Changing an antibody Fv against a plant glutaredoxin domain

The target was a glutaredoxin domain-containing protein from flowering plants (Mesangiospermae). Its site included a loop stretch from Lys21 to Cys24, a helical face carrying Pro25, Tyr26, Arg28, Arg29, Ala32, Val33, Lys35 and Glu36, and a second helical patch of Val85, Tyr88 and Glu89. Loop residues Asp47 and Glu48 lay at its edge.

Target sequence: MANSAFVKKTISSHSVVIFSKSYCPYCRRAKAVFKELKQVPYVVELDERDDGGNIQNALSEIVGRRTVPQVFINGKHLGGSDDTVEAYENGELAKLLGIATTEKEDL

Starting heavy-chain (VH) and light-chain (VL) sequences: VH: EVQLVQSGAEVKKPGSSVKVSCKASGGTLSNSDINWVRQAPGQGLEWMGGIIPDEDITNYAQKFQGRVTITADESTSTAYMELSSLRSEDTAVYFCARGGYTGGLGLDIWGQGTMVTVSS VL: QSVLTQPPSASGTPGLRVTISCSGSSSNIVILGVNWYQHLPGTAPKLLIHSDDERPSGVPDRFSGSKSGTSASLAISGLQSEDEADYYCAALLLHSVYDVFGGGTKLTVL

Here is the predicted structure of the unmutated complex.
Amino acid sequence: MANSAFVKKTISSHSVVIFSKSYCPYCRRAKAVFKELKQVPYVVELDERDDGGNIQNALSEIVGRRTVPQVFINGKHLGGSDDTVEAYENGELAKLLGIATTEKEDL
Amino acid sequence: EVQLVQSGAEVKKPGSSVKVSCKASGGTLSNSDINWVRQAPGQGLEWMGGIIPDEDITNYAQKFQGRVTITADESTSTAYMELSSLRSEDTAVYFCARGGYTGGLGLDIWGQGTMVTVSS
Amino acid sequence: QSVLTQPPSASGTPGLRVTISCSGSSSNIVILGVNWYQHLPGTAPKLLIHSDDERPSGVPDRFSGSKSGTSASLAISGLQSEDEADYYCAALLLHSVYDVFGGGTKLTVL
């Protein structure tokens, strides 16, 4: 329960939250999507914390699975890596972030 | 300083299998993304597959699906790539490589390579 | 057809600058980042650039990367004879968790 409060506070405190493991290529892909959109997510690297396993357990009770990444936008669960890519490609992610759907500009 | 040390060169007949080992020296496979890349003579680099040992997750390139098996033994800090039903076009140098240190990007640590020659 | 296209060869003069291009077949090929590798025959490949323009520790600053539109570029300034090698770009695809490699460019230093 104490770790559930941490998860909920973290989700509510930032516009983009990614619960991640630093060595995971699925997490790397999700982070790269936000970098392309010029967003700086709040990243919780579970593998770099002593309490990471406890946080992951609390997170799994909220989202129903233990996989990483888990992405939250404005307090709402977006999903994992595949969900992030799908939302990016169909324009929903830019809409959720309140940014224009125009192509990336050079410079 | 982590090093990846691979098993020695192999000469194989068509239709057989080869299993190449990749041992982490000066570290472990914990928190690692281990990849296998090959280069046939006169050709470029080609990703074959990879494993995330802590998560027990493997991924394979479509081209090698059904012929390649990638495993890891964390107790010996060793990853393995086994390629079956060998053909002459599988003659190549096979590399293992680690995906980024501490969550970095790209393949930053490479093994020395293992030459596999498939000939009748 | 390759999703990443590199010229098969390039040449440069010692002390000068050379660039090697890497073109994606569409904008979605390179948007998540491009890495560059140096491969000297008989050795293992070496990561030169990751995330379009970032150098790992130990890579000299005469190597640089950039990306514009569907293309990425590796530049080598102050070209040295030991830079004669094969150079590969690689990209993280949207629907994959692994990099795809370009065909490679053989750099000759004249």

Residues are numbered sequentially along each chain, not by an antibody numbering scheme. Every structure and binding outcome here came from prediction rather than measurement. Each candidate was made from the best design so far and compared with it, beginning with the starting design.

1. With light-chain Leu92→Ile, target binding was predicted to be preserved. This CDR-L3 leucine had rested against target Arg29, whereas isoleucine, which branches closer to the backbone, kept no consistent contact. The contact with Arg29 therefore seemed to contribute little. With no gain, the change was not kept.

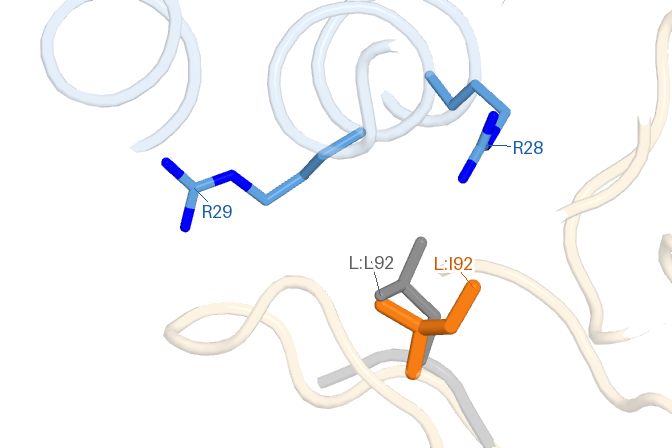
Light-chain Leu92→Ile beside target Arg28 and Arg29, with the old side chain in gray, the new one in orange and target residues in blue. Only one of the repeated predictions is pictured each time, with dashes for its possible hydrogen bonds; a bond that most other predictions lack is treated as absent in the text.

2. Checked in silico, heavy-chain Ile52→Phe + Asn59→Thr looked like a downgrade. In CDR-H2, Ile52 had lain against target Tyr23 and Pro25, and phenylalanine reached Cys24 as well. Asn59 had hydrogen-bonded to target Tyr26, which the shorter threonine only grazed. Heavy-chain Glu55 also lost its hydrogen bond to target Tyr23, while heavy-chain Asp54 gained a salt bridge with target Lys21. Either change could have been responsible, and both were dropped.

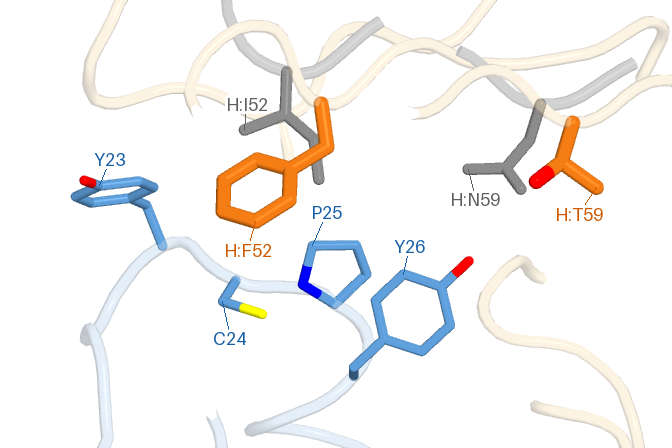
Heavy-chain Ile52→Phe + Asn59→Thr with target Tyr23, Cys24, Pro25 and Tyr26.

3. Per the model, heavy-chain Asp54→Gly probably left recognition of the target intact. The CDR-H2 aspartate had only brushed target Tyr23, and glycine made no lasting contact. Elsewhere, light-chain Val97 settled against target Arg29. Removing so peripheral a side chain apparently cost little, but it brought no advantage, and Asp54 stayed.

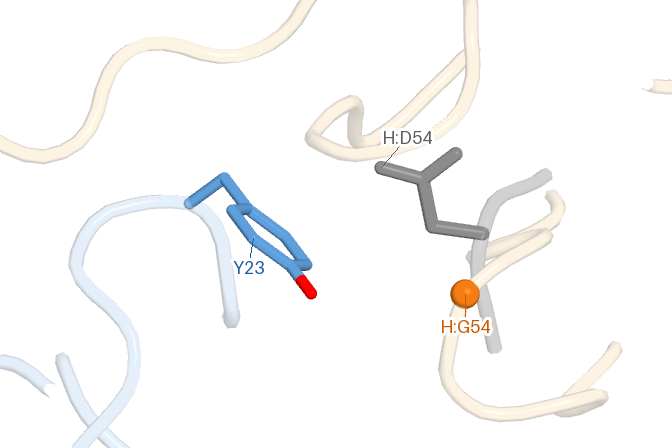
Heavy-chain Asp54→Gly near target Tyr23.

4. The short version for heavy-chain Asp33→Ser + Asp54→Arg was likely much worse binding. Asp33, in CDR-H1, had packed against target Pro25 and formed a salt bridge with Arg28. Serine lost both and merely skimmed target Tyr23, while the new Arg54 lay against that same tyrosine. The pair also swapped two negative charges for a positive one near a site rich in lysine and arginine. Lost packing and poorer charge matching were both plausible causes, but the changes could not be separated. Neither was kept.

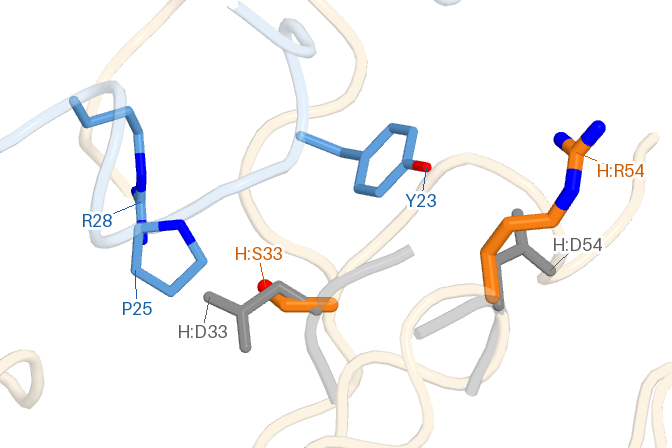
Heavy-chain Asp33→Ser + Asp54→Arg with target Tyr23, Pro25 and Arg28.

5. The modeled complex suggested that light-chain His95→Tyr loosened binding relative to the best design so far. This CDR-L3 histidine had both touched target Glu89 and hydrogen-bonded to it. Tyrosine packed against Glu89 and Val85 but made no hydrogen bond. A well-placed polar partner for the carboxylate seemed to be worth more than added ring surface, and His95 was retained.

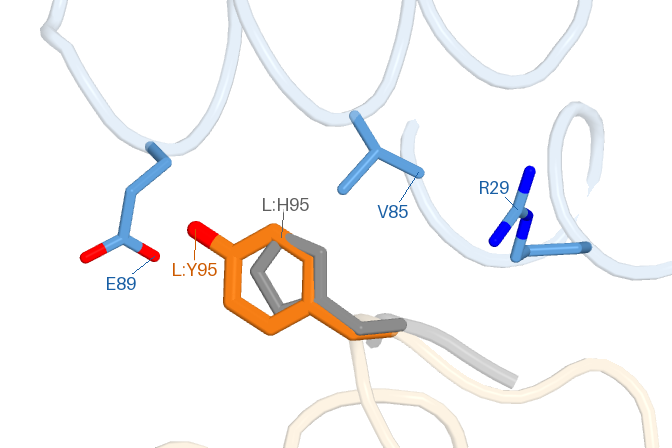
Light-chain His95→Tyr with target Arg29, Val85 and Glu89.

6. Heavy-chain Glu55→Val + Leu105→Pro likely left complex formation unaffected. Valine gave up everything Glu55 had done: a salt bridge with target Lys21, and a hydrogen bond and packing with Tyr23. In CDR-H3, proline scarcely reached target Arg28, against which Leu105 had rested. Heavy-chain Asp54 picked up a hydrogen bond to target Tyr23, which may have compensated in part, although the contacts did not fully explain the tolerance. The pair was not carried forward.

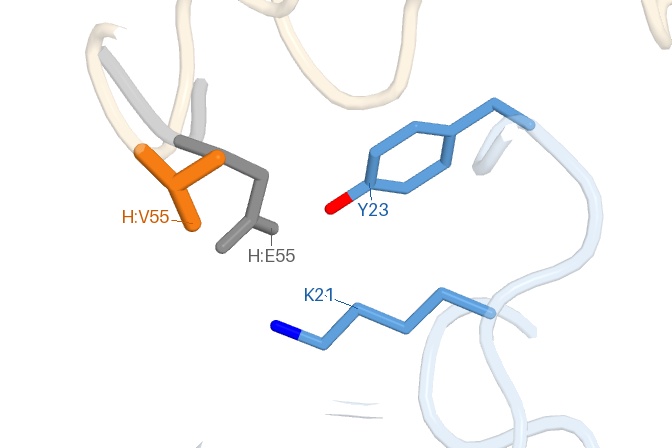
Heavy-chain Glu55→Val near target Lys21 and Tyr23.

7. With light-chain Ile31→Ala, predicted target binding was about the same. The CDR-L1 isoleucine had leaned on target Glu36 and Tyr88, while alanine kept only a faint contact with Glu36. Light-chain Leu32 now touched target Arg29, and light-chain Lys67, in the framework, formed a salt bridge with target Glu36. However, light-chain Asp52 also came close to that glutamate, pairing like charges. The gains and losses may have cancelled, and Ile31 remained.

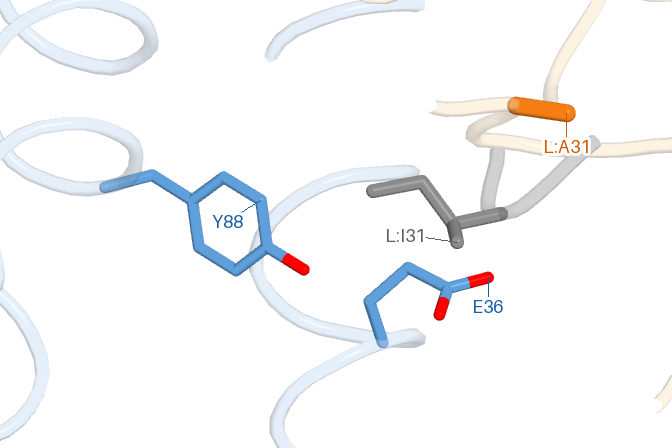
Light-chain Ile31→Ala with target Glu36 and Tyr88.

8. In silico, heavy-chain Ile52→Asn looked like a step down. Asparagine kept the contact with target Tyr23 but lost the one with Pro25. A proline ring offers a nonpolar surface and no hydrogen-bond donor, so a polar amide was probably a poor substitute for isoleucine there. The change was rejected.

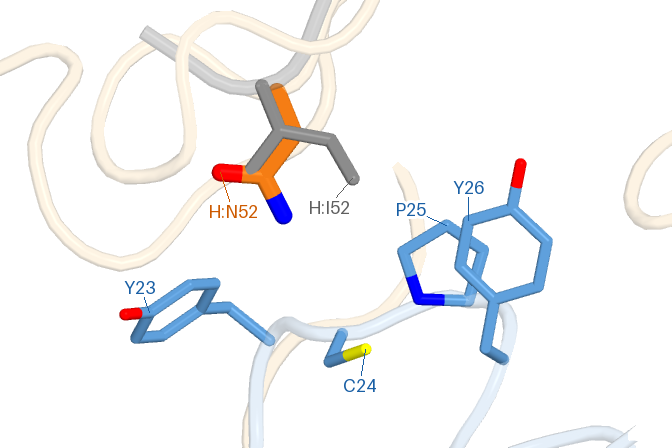
Heavy-chain Ile52→Asn with target Tyr23, Cys24, Pro25 and Tyr26.

9. According to the model, heavy-chain Ser32→Asp probably impaired recognition severely. The CDR-H1 serine had made only glancing contact with target Tyr23, and aspartate made none that persisted. Light-chain Leu94 lost its packing against target Tyr88, while heavy-chain Asp54 gained a hydrogen bond to target Tyr23 and light-chain Leu32 met target Arg29. These shifts did not explain so large a drop. A new charge beside heavy-chain Asp33 may have disturbed the loop. Ser32 was kept.

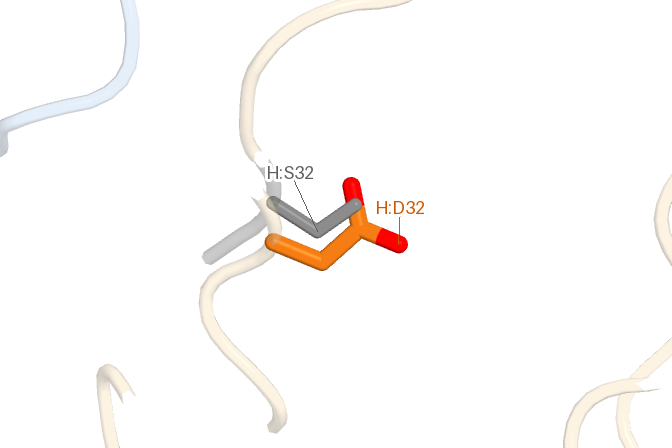
Heavy-chain Ser32→Asp, with no target residue close enough to be drawn.

10. For heavy-chain Asn31→Leu, the short answer was likely no change in binding. Both side chains lay against target Tyr23 from CDR-H1. Heavy-chain Asp54 added a hydrogen bond to that tyrosine, and light-chain Leu32 touched target Arg29. Position 31 seemed to accept a polar or a nonpolar side chain of this size, and the asparagine stayed.

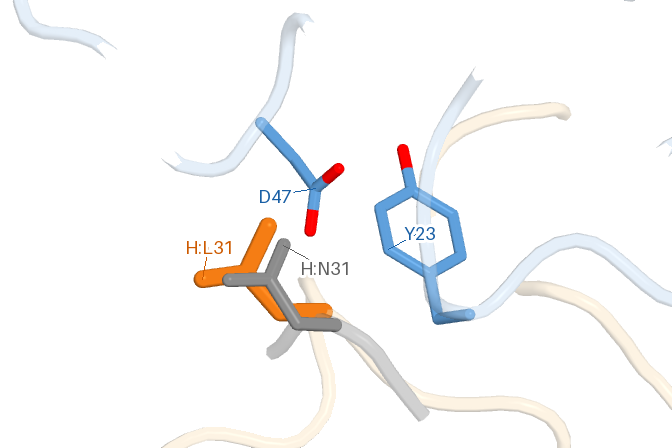
Heavy-chain Asn31→Leu with target Tyr23 and Asp47.

11. The modeled complex suggested that heavy-chain Ile57→Val did not alter binding. Both residues sat at the fringe of the interface in CDR-H2, just within reach of target Tyr26. Trimming one carbon left that slight contact as it was, and the change was not adopted.

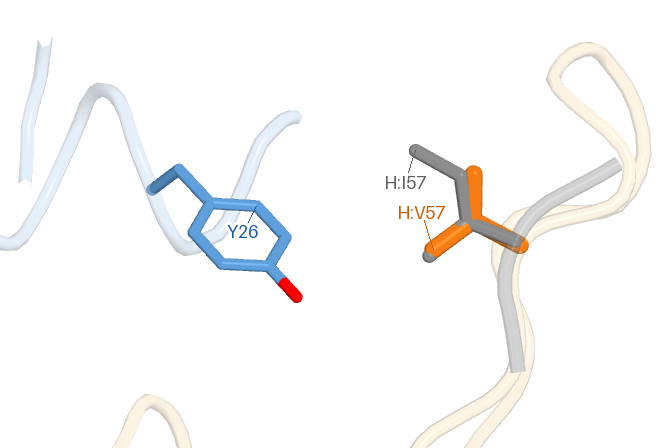
Heavy-chain Ile57→Val near target Tyr26.

12. Heavy-chain Ile57→Asp + light-chain Leu92→Phe likely disfavored complex formation. Aspartate turned the slight contact with target Tyr26 into packing and a hydrogen bond. Phenylalanine kept the contact with target Arg29 and added Pro25. The contacts alone thus gave no reason for the decline. The cost of stripping water from a carboxylate, or crowding by the ring, might have outweighed them. Both changes were discarded.

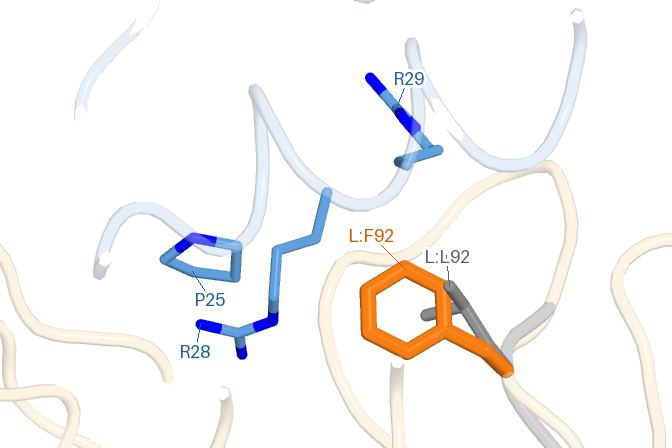
Light-chain Leu92→Phe with target Pro25, Arg28 and Arg29.

13. With heavy-chain Ile52→Phe alone, predicted target binding was diminished. As in candidate 2, the ring touched target Tyr23, Cys24 and Pro25, and heavy-chain Glu55 lost its hydrogen bond to Tyr23. Phenylalanine was therefore enough to cause a decline without Asn59→Thr. Since candidate 6 had tolerated losing Glu55, poor fit of the ring was a likelier cause than that bond alone. Together with the asparagine result, this suggested a need for a compact nonpolar side chain, and Ile52 stayed.

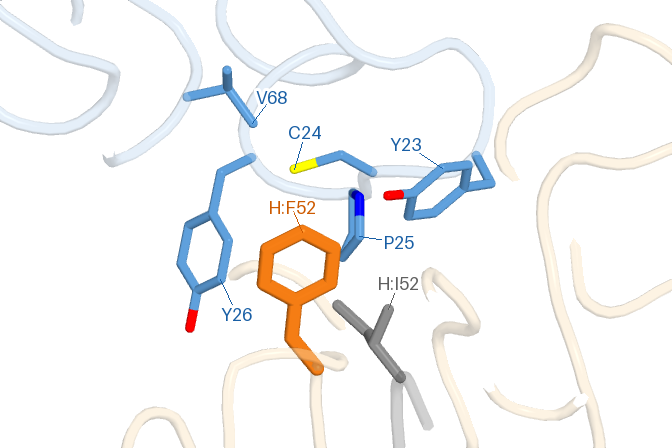
Heavy-chain Ile52→Phe with target Tyr23, Cys24, Pro25, Tyr26 and Val68.

14. Checked computationally, light-chain Leu32→Phe + His95→Leu looked like a major downgrade. Leu32, in CDR-L1, had covered target Ala32 and Val33, and His95 had hydrogen-bonded to target Glu89. The altered Fv could not be placed reliably on the target, so no new contacts could be read. Leucine's side chain cannot make that hydrogen bond, and phenylalanine may have been too bulky against the helix, but their shares of the loss were unknown. Neither was retained.

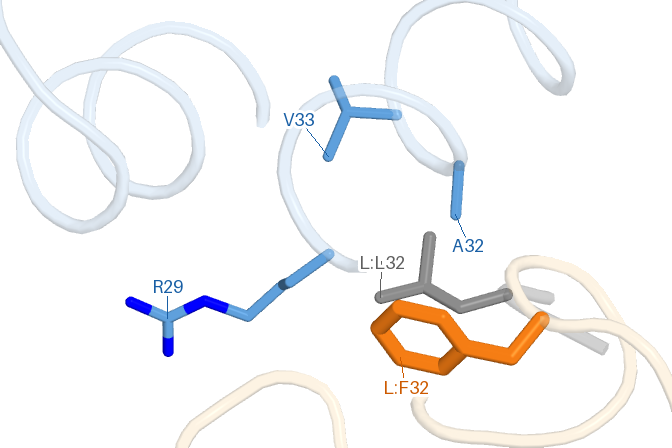
Light-chain Leu32→Phe with target Arg29, Ala32 and Val33.

15. Per the model, heavy-chain Asp33→Tyr + Tyr101→Lys probably enhanced recognition of the target. Tyr33 kept the packing against target Pro25 but gave up the salt bridge with Arg28. In CDR-H3, Tyr101 had had no consistent contact, and lysine just reached target Ser22 and Glu48. Light-chain Asp52 and Lys67 gained salt bridges with target Lys35 and Glu36, respectively, and light-chain Leu32 shifted from target Val33 to Glu36. Heavy-chain Glu55 lost its hydrogen bond to target Tyr23, and light-chain Ile31 left target Tyr88. Aromatic rings pair well with proline, and lysine may have been drawn toward Glu48, but neither change could be credited alone. The salt bridge lost in candidate 4 was evidently dispensable in this setting. Both changes were carried into the new best design so far.

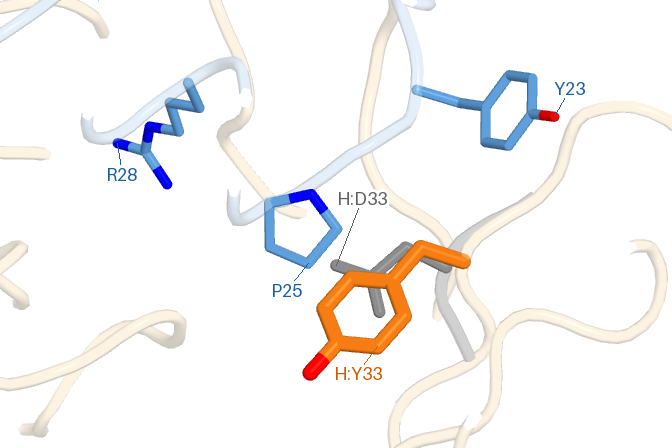
Heavy-chain Asp33→Tyr with target Tyr23, Pro25 and Arg28.

16. The short version for light-chain Gly33→Glu was likely better binding. This CDR-L1 glycine had hardly touched target Arg28, whereas glutamate reached it and formed a salt bridge. Light-chain Leu32 also regained target Val33. The gain plausibly came from giving the arginine an acidic partner again, now from the light chain, at a position with no side chain to sacrifice. The change was kept.

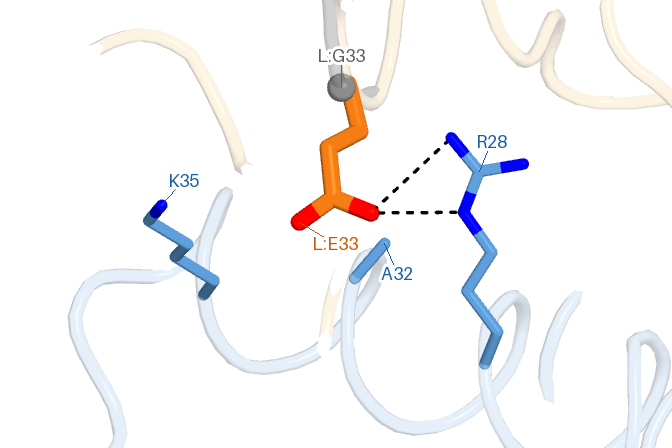
Light-chain Gly33→Glu with target Arg28, Ala32 and Lys35.

Candidate 16 was the best design overall, combining heavy-chain Asp33→Tyr + Tyr101→Lys with light-chain Gly33→Glu. It was predicted to bind far better than the starting design, and its interface was modeled with confidence.

Final sequences: VH: EVQLVQSGAEVKKPGSSVKVSCKASGGTLSNSYINWVRQAPGQGLEWMGGIIPDEDITNYAQKFQGRVTITADESTSTAYMELSSLRSEDTAVYFCARGGKTGGLGLDIWGQGTMVTVSS VL: QSVLTQPPSASGTPGLRVTISCSGSSSNIVILEVNWYQHLPGTAPKLLIHSDDERPSGVPDRFSGSKSGTSASLAISGLQSEDEADYYCAALLLHSVYDVFGGGTKLTVL

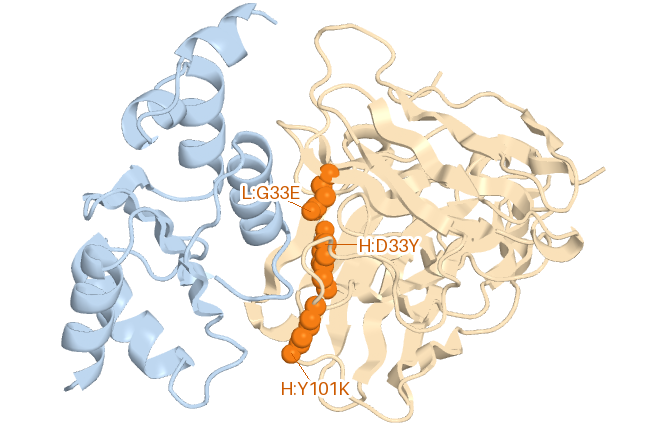
The whole final complex, with the target in pale blue, the binder in pale orange and side chains that differ from the start as orange spheres.

On this target, the predictions favored nonpolar cover for Tyr23 and Pro25, supplied by a compact aliphatic residue at heavy-chain 52 and accompanied by heavy-chain Tyr33 and Leu105. They also favored an acidic partner for target Arg28. In the final model, light-chain Glu33 and Asp99 both formed salt bridges with it, and the backbone of heavy-chain Gly104 added a hydrogen bond.

Farther along the site, the favored design matched target Lys35 with light-chain Asp52 and target Glu36 with light-chain Lys67, though neither binder position was varied. It placed leucines at light-chain 32, against target Ala32 and Val33, and at light-chain 94, against target Val85 and Tyr88. Target Glu89 appeared to want a hydrogen-bonding partner such as light-chain His95. Heavy-chain 31, 54 and 57 and light-chain 31 and 92 each tolerated a substitution without predicted gain.

The predictions argued against phenylalanine or asparagine at heavy-chain 52, aspartate at heavy-chain 32, and replacements for light-chain His95 that lose its hydrogen bond. They also disfavored heavy-chain Ser33 with Arg54, heavy-chain Asp57 with light-chain Phe92, and light-chain Phe32 with Leu95, each as a pair. Larger side chains that simply touched more of the target often fared worse, so the predictions favored fit and matched charge over added bulk.